# A Nanobody against ApaG

The target is ApaG from Alteromonadaceae, annotated as a Co2+/Mg2+ efflux protein. Its binding site spans several β-strands and an adjoining loop. The binder is a 124-residue nanobody that approaches this surface with its three binding loops, CDR1, CDR2 and CDR3.

Target sequence: MQTTSDIVIEVNTQFIGQHTGDNVIRYAFTYHITMTNIGLEPLQLRNRYWLITDGNGDTQEVSGAGVVGEEPVIAPDESFEYRSGAVLDTPVGTMQGHYEFEFKDGTLFKAPINVFSLAVANALN

Starting nanobody: QVQLVESGGGLVQAGDSLTLSCAASGRTLFINIVGWFRQHPGKEREFVASITVIEDKTYYADSVKGRFTISRDDVKNMVYLQMNSLKPEDTAVYYCAAVEQERDPDDPDDFDYWGQGTQVTVSS

In silico complex, binder last:
């Protein structure tokens, strides 16, 4: 049975812009996720969970099946990549969560995503 | 906030084509997913088509695959639904919807912003 150590998750983020509307400023970010199976068996992505926290400590939770409408099967030594985005009410915030993967035998495990920052340049000083 | 305005609805005959447009106001198109849903009288809203903003991945309900095409114009902040080979069954109020976070692309409960809708009527 493989563990979370069999999936390597890499995250790259980018601030893509802000806008002012209705007396609020919104900050948009992209993130690029790469999931690499370094184990011995194929794994199928089944679920995702995100906890998104802004600079005021306000949180949003996102959960659902797969990512971007897909539940990919990732073979040993292969990767799956996707890009998505998030919008914050502050120029800094964080994301963290997990993916849930399934072995061929139906066993599920969670692959944690270490907390990462979403930030406008210079907002982390 | 995101404000969505649909246009392009109308009365057409079966077999005709129609293009719906969705405009976002307030320069708020830091949107993750934009889509079209429709509602027949007395029924729940149903998924029609959606597109992810970052990767332009498209999704279609089985009932419209091959007939409808969703597209975006990022410069104009517009999303379009090209509807070809229209059938009487396509008669509905069509809604544009959007969400900012990484949600499911085909579930109306996952979309946060909704337009007021535009009527499409297909006569036989």
């Amino acid at each position: 049975m493989q563990t979370t150590s069999d999936i390597v998750i890499e995250v790259n983020t980018q601030f893509i812009g802000q806008h002012t509307g209705d007396n609020v400023i919104r900050y948009a970010f992209t993130y690029h996720i790469t999931m690499t199976n370094i184990g011995l068996e194929p794994l199928q992505l089944r679920n995702r969970y995100w906890l998104i926290t802004d600079g005021n400590g306000d949180t949003q939770e996102v959960s659902g099946a797969g990512v971007v409408g897909e539940e990919p099967v990732i073979a040993p030594d292969e990767s799956f990549e996707y890009r998505s985005g998030a919008v914050l009410d502050t120029p800094v915030g964080t994301m963290q969560g997990h993916y849930e993967f399934e072995f061929k035998d139906g066993t599920l495990f969670k692959a944690p995503i270490n907390v990462f920052s979403l930030a406008v340049a210079n907002a982390l000083n | 906030q995101v404000q969505l305005v649909e246009s392009g609805g109308g009365l057409v005959q079966a077999g005709d084509s129609l293009t719906l447009s969705c405009a976002a106001s307030g320069r708020t198109l830091f949107i993750n997913i934009v889509g079209w849903f429709r509602q027949h009288p007395g029924k729940e809203r149903e998924f029609v088509a959606s597109i992810t903003v970052i990767e332009d991945k498209t999704y279609y309900a089985d009932s419209v695959k091959g007939r409808f095409t969703i597209s975006r114009d990022d410069v104009k902040n517009m999303v379009y639904l090209q509807m070809n080979s229209l059938k009487p069954e396509d008669t509905a109020v069509y809604y544009c919807a959007a969400v900012e976070q990484e949600r499911d692309p085909d579930d109306p409960d996952d979309f946060d912003y909704w337009g007021q809708g535009t009527q499409v009527t297909v006569s036989s």

Every structure and binding effect described here is a computed estimate, plausible but unmeasured. Residues are numbered sequentially along each chain, without an antibody numbering scheme. All swaps are in the binder, and each mutant is made from and compared with the best design so far, called the template.

## F30S

Set against the template, the F30S mutant is predicted to bind far worse. In CDR1, F30 lays its ring against target G17, Q18, H19 and A28. With serine, no reliable binding pose emerges, probably because a small polar side chain cannot cover this patch. The starting design remains the template.

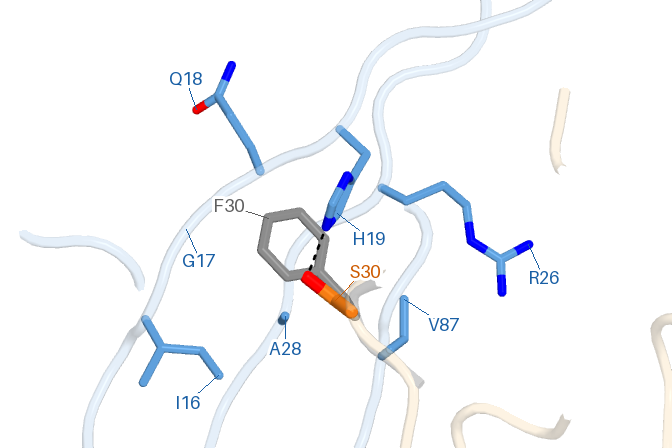
F30S near target G17, Q18, H19 and A28, with the old side chain in gray, the new one in orange and target residues in blue. In every panel, a dashed line is a polar contact in that particular model; only those that persist from model to model count as bonds in the text.

## F30G and E102L

When it comes to F30G with E102L, predicted binding gets far worse. Glycine removes the CDR1 ring, while leucine replaces a richly connected CDR3 residue. Binder E102 hydrogen-bonds to target Y31, W50 and Y82, rests against S84 and forms a salt bridge with R48. A leucine side chain can make none of those polar bonds. The mutant cannot be placed with confidence, and the two swaps' shares of the loss are unknown. Neither is kept.

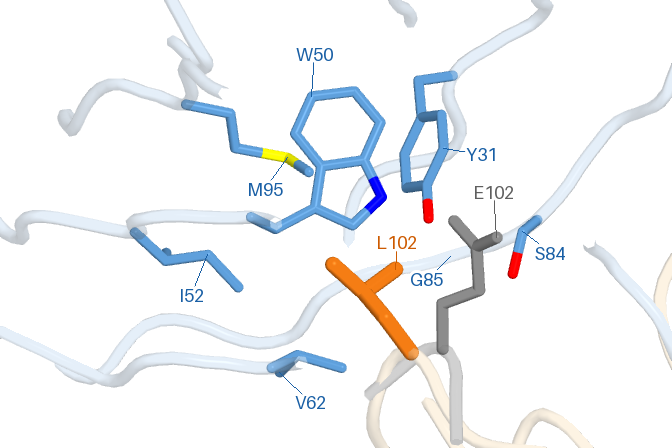
E102L among target Y31, W50, V62 and S84.

## I54F

Modelled binding after I54F is much weaker. In CDR2, I54 sits against target T30, R83 and S84, whereas phenylalanine covers I16, T30, S84 and G85. Elsewhere, binder Q101 loses its hold on target A86 and V87, and binder R27 comes close to the like-charged target R26. In this template the larger ring may fit only at the expense of other loops, and I54 stays.

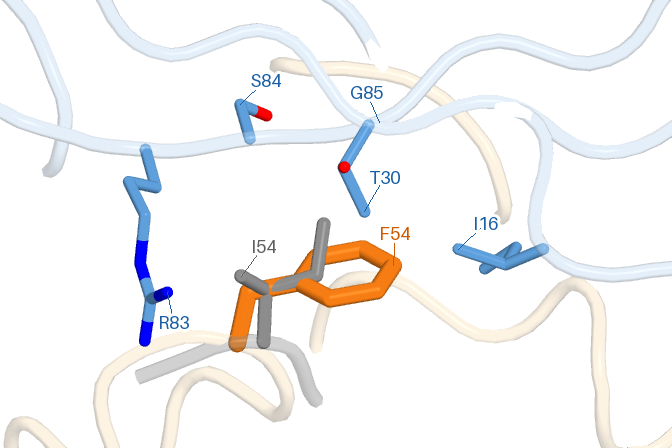
I54F beside target I16, T30, R83, S84 and G85.

## Y59D

For the Y59D mutant, expected affinity falls relative to the template. In CDR2, Y59 lies on the target loop at V68 and G69 and hydrogen-bonds to the V68 backbone. Aspartate makes no lasting contact, and binder E102 loses some of its links to target Y31, R48 and Y82. A negative charge may be unwelcome beside a loop that carries target E70. The swap is dropped.

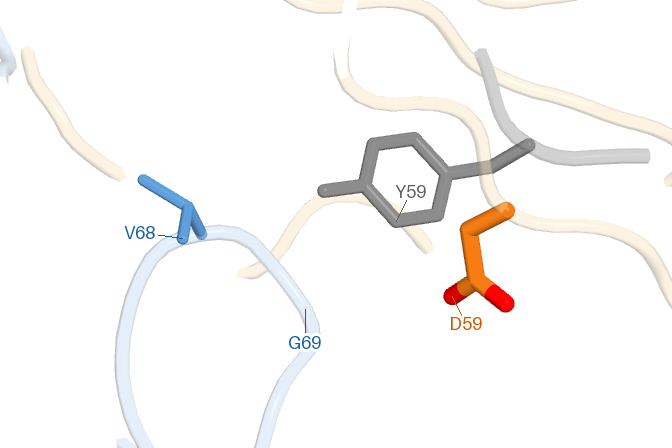
Y59D next to target V68 and G69.

## Q101N

The Q101N swap severely compromises predicted affinity. In CDR3, Q101 hydrogen-bonds to target Q60 and the V87 backbone while touching A86. Asparagine, one methylene shorter, keeps only the Q60 bond. CDR1 contacts shift too, with binder N32 losing its bond to the target G85 backbone. The reach of the amide appears to matter, and glutamine is retained.

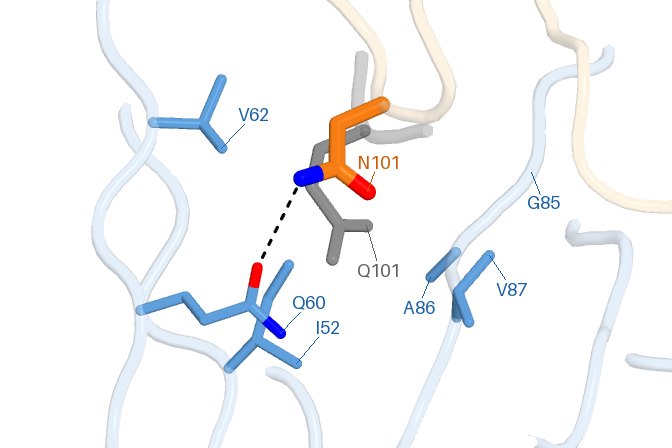
Q101N near target Q60, A86 and V87.

## E55K

Compared with the template, the E55K mutant is computed to bind far worse. In CDR2, E55 lies along target Y82 and R83 and hydrogen-bonds to the R83 backbone. Lysine trades all this for a bond to the target E81 backbone, and binder E102 loses contacts with target Y31 and Y82. A positive charge probably sits poorly beside target R83. The template is unchanged.

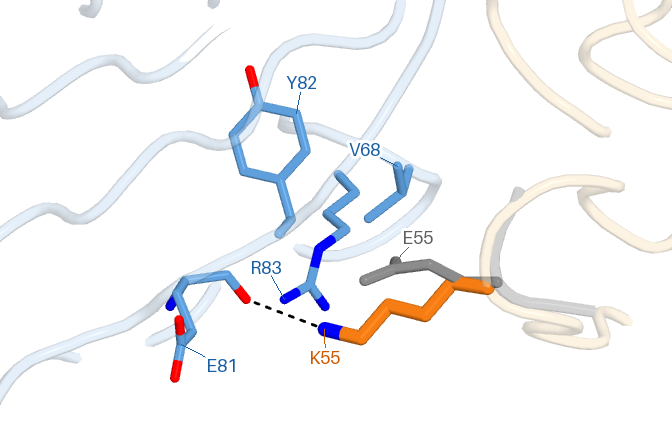
E55K alongside target E81, Y82 and R83.

## E55Y

With E55Y, modelled binding gets much worse. The glutamate's contacts with target Y82 and R83 give way to a complex too uncertain to interpret. Tyrosine is neutral, so charge reversal cannot be the only hazard here, and the glutamate's fit and backbone bond may be what count. E55 stays.

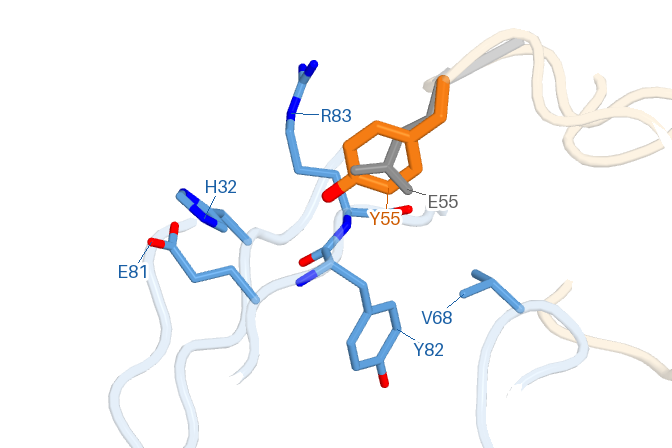
E55Y laid onto the template's pose, near target E81, Y82 and R83.

## K57R and Y59R

Binding after K57R and Y59R together is predicted to be much stronger. In CDR2, K57 offers only a salt bridge to target E70. Arginine keeps that bridge, leans on target V68 and hydrogen-bonds to the E81 backbone, as its broad guanidinium group can serve several partners at once. Binder R59 bonds to the backbone of target G69, where tyrosine bonded to that of V68, and binder R103 gains a backbone hydrogen bond with target R48. This mutant alone cannot divide the credit between the swaps. Both enter the new template.

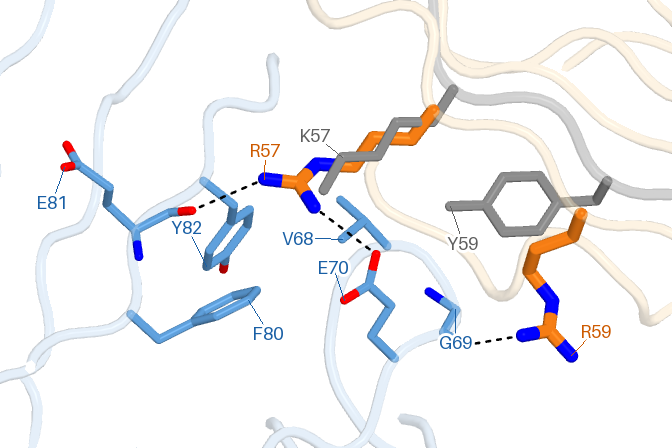
K57R and Y59R by target V68, G69, E70 and E81.

## R57G

For the R57G mutant, computed affinity falls steeply. Glycine gives up the arginine's contacts with target V68, E70 and E81. Binder E102 also loses contacts with target Y31 and Y82, which suggests that R57 helps to seat CDR3 as well as its own loop. Arginine is retained.

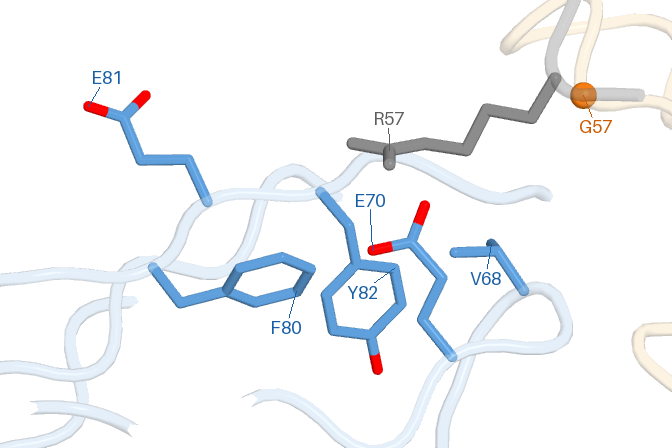
R57G near target V68, E70 and E81.

## R57P

The R57P swap greatly reduces expected affinity. Proline likewise replaces none of the arginine's contacts. Binder E102 lets go of target Y82, and binder E100 of target V87. Since flexible glycine and rigid proline fare alike, the missing side chain is the simplest explanation. The template stands.

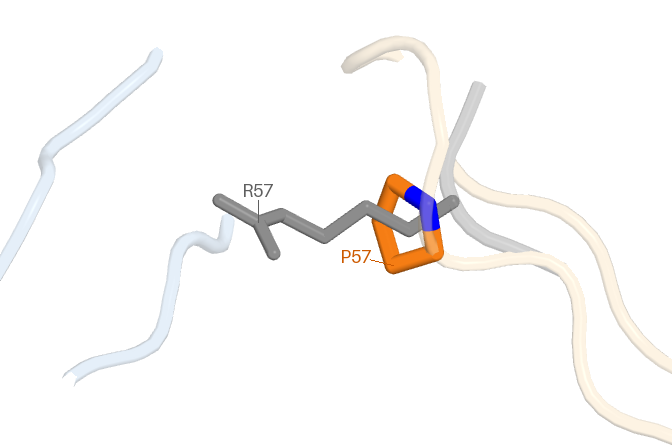
R57P with the old binder laid onto the new pose, and no target residue close enough to draw.

## F30N and R57F

Judged against the template, the mutant carrying F30N and R57F is predicted to bind far worse. Asparagine removes the ring that in this template rests on target A28 and V87, while phenylalanine at binder position 57 cannot pair with target E70. No dependable pose results. Either swap could be responsible, and both are discarded.

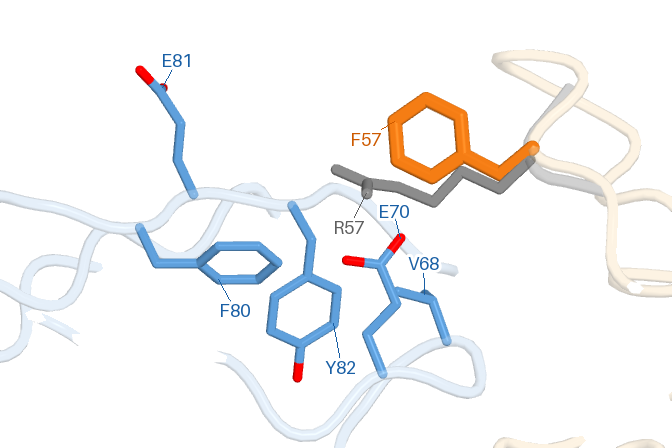
R57F laid onto the template's pose, beside target V68, E70 and Y82.

## E55W

As for E55W, predicted binding gets worse. Tryptophan spreads over target V68, E70, F80, Y82 and R83 but lacks the glutamate's bond to the R83 backbone. Meanwhile, binder R57 loses its contacts with target V68 and E81. The indole seems to win surface by crowding a useful neighbour, and E55 is kept.

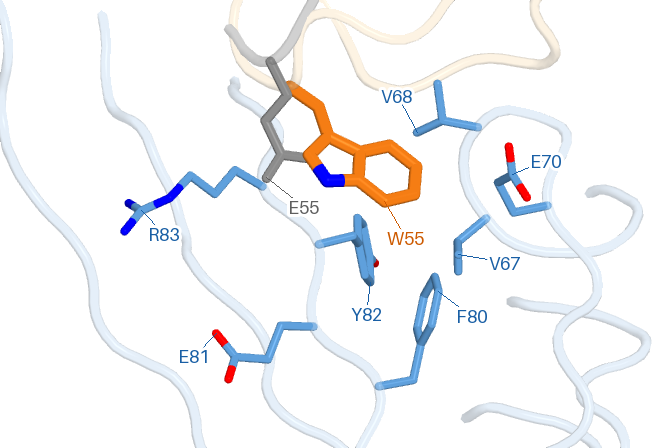
E55W among target V68, E70, F80, Y82 and R83.

## L29Y and R57Y

Computed binding after L29Y and R57Y is far weaker. In CDR1, L29 only grazes target Q18, whereas tyrosine covers I16, G17 and Q18 and bonds to the I16 backbone. Binder Y57 touches target V68 and Y82 but forfeits the polar links to E70 and E81, and binder E55 loses its bond to target R83. Position 57 is the likelier cause, although the effect of L29Y alone is unknown. Neither swap goes forward.

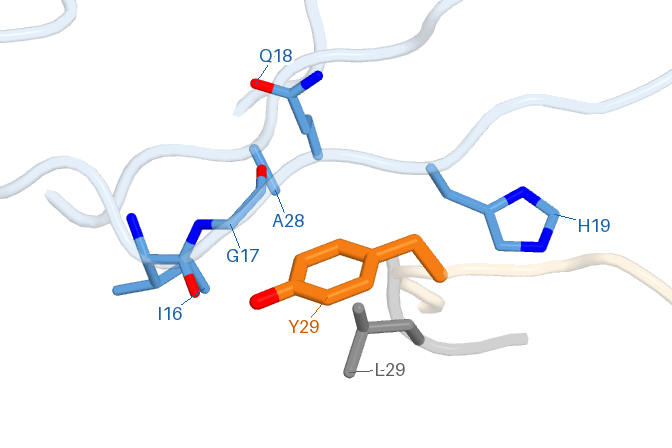
L29Y against target I16, G17 and Q18.

## E102R and P105T

For the mutant with E102R and P105T, modelled affinity drops sharply. Both swaps lie in CDR3, where E102 pairs with target R48 and P105 rests on target G69. The nanobody finds no convincing pose. A positive charge facing target R48 would plausibly break up the glutamate's network, though threonine may contribute too. The template keeps both original residues.

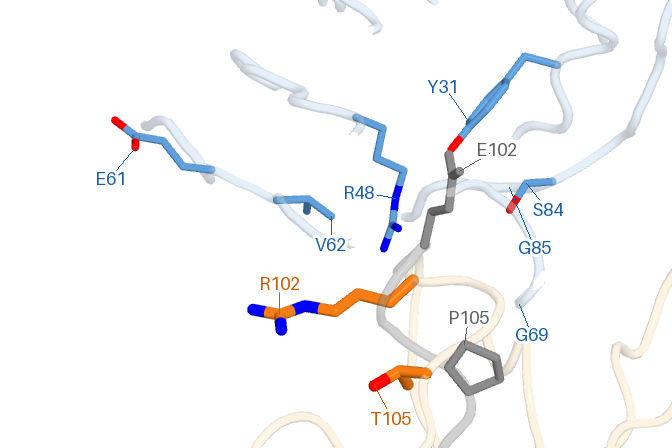
E102R and P105T laid onto the template's pose, near target Y31, R48 and G69.

## I54F on the template with R57 and R59

The I54F swap now boosts predicted affinity. As before, the ring keeps target T30 and S84 and exchanges packing against R83 for I16 and G85, and binder Q101 again loses its bond to target V87. This time binder P105 gains contact with target V68, although binder E100 and R103 each give up a contact. These shifts do not clearly explain the reversal, but the two templates differ only at positions 57 and 59, so the ring's value appears to depend on its CDR2 neighbours. F54 joins the template.

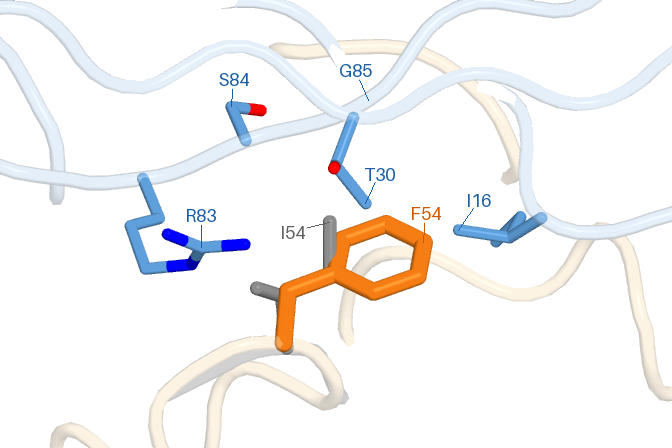
I54F with target I16, T30, S84 and G85 around it.

## R59V

Weighed against the template, the R59V mutant is expected to bind about equally well. Valine loses the bond to the target G69 backbone and merely brushes V68 and G69, while binder R103 regains its backbone bond with target R48. The contacts of R59 thus seem dispensable. With no clear gain from the swap, arginine stays.

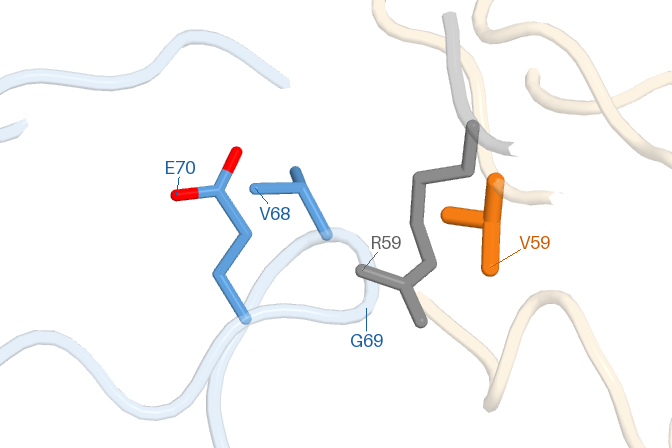
R59V next to target V68, G69 and E70.

## R57K

When it comes to R57K, modelled binding gets far worse. Lysine preserves the salt bridge to target E70 but loses V68 and the E81 backbone, and a new bridge from binder E55 to target R83 does not compensate. This reversal isolates position 57 and suggests that arginine's shape and extra hydrogen-bond donors matter beyond its charge. R57 is retained.

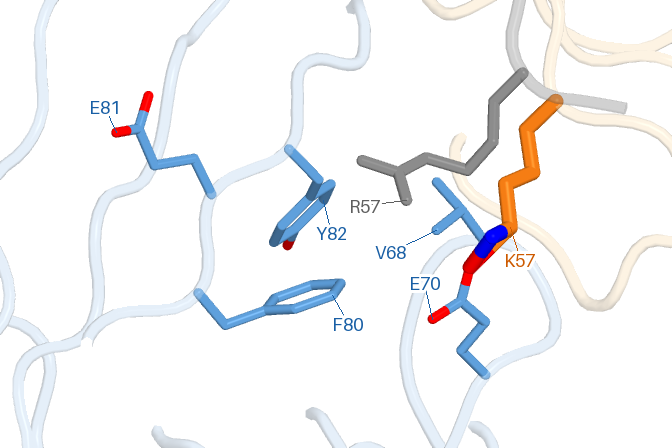
R57K beside target V68, E70 and E81.

## R27Q

Predicted binding after R27Q is stronger. In CDR1, R27 rests on target H19 but places its positive charge near target R26. Glutamine keeps the H19 contact and hydrogen-bonds to R26, apparently turning a repulsion into an attraction. Binder F30 also gains contact with target Y27. The swap is kept.

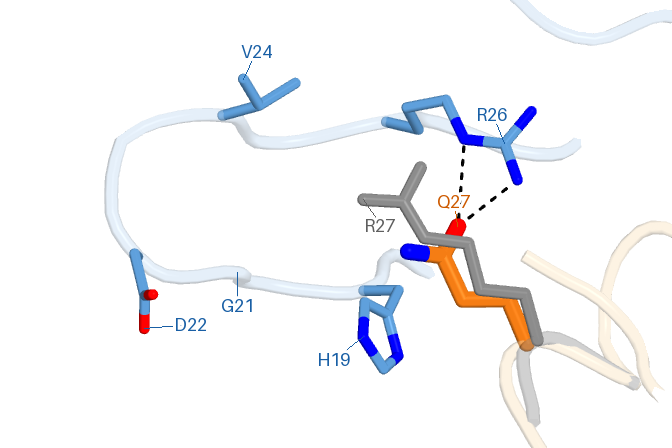
R27Q near target H19 and R26.

## The final design

The best design overall carries R27Q, I54F, K57R and Y59R. It is predicted to bind far better than the starting nanobody, with a confidently modelled interface.

Final nanobody: QVQLVESGGGLVQAGDSLTLSCAASGQTLFINIVGWFRQHPGKEREFVASITVFEDRTRYADSVKGRFTISRDDVKNMVYLQMNSLKPEDTAVYYCAAVEQERDPDDPDDFDYWGQGTQVTVSS

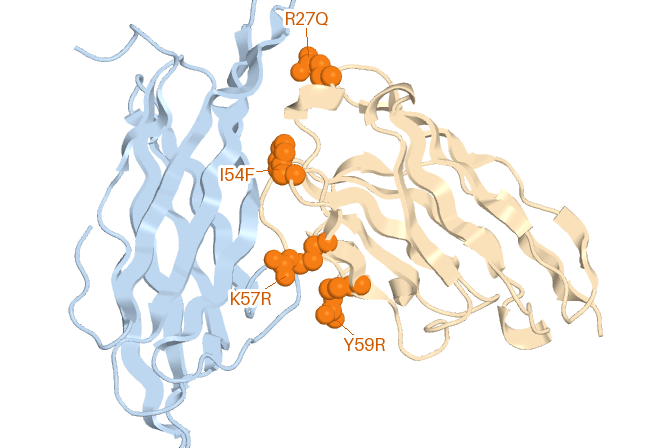
The whole final complex, with ApaG in pale blue, the nanobody in pale orange and the side chains changed from the start as orange spheres.

## What ApaG wants from a binder

The predictions favor an anchor in each loop. In CDR1 it is the ring of F30, over target A28 and V87. In CDR2 it is R57, which engages target V68, E70 and the E81 backbone together. In CDR3 it appears to be E102, amid target Y31, R48, W50 and Y82, although this residue is changed only in double mutants.

Around these anchors, the predictions favor glutamate at binder position 55, the full length of glutamine at 101, and a neutral hydrogen-bonding side chain at 27. Phenylalanine at 54 helps in the template with R57 and R59 but harms the starting design. Position 59 accepts arginine or valine about equally.

The changes to avoid are a small polar residue at binder position 30, lysine or a bulky aromatic at 55, aspartate at 59, and every tested replacement for R57, even lysine. A positive charge facing target R26 is also disfavored.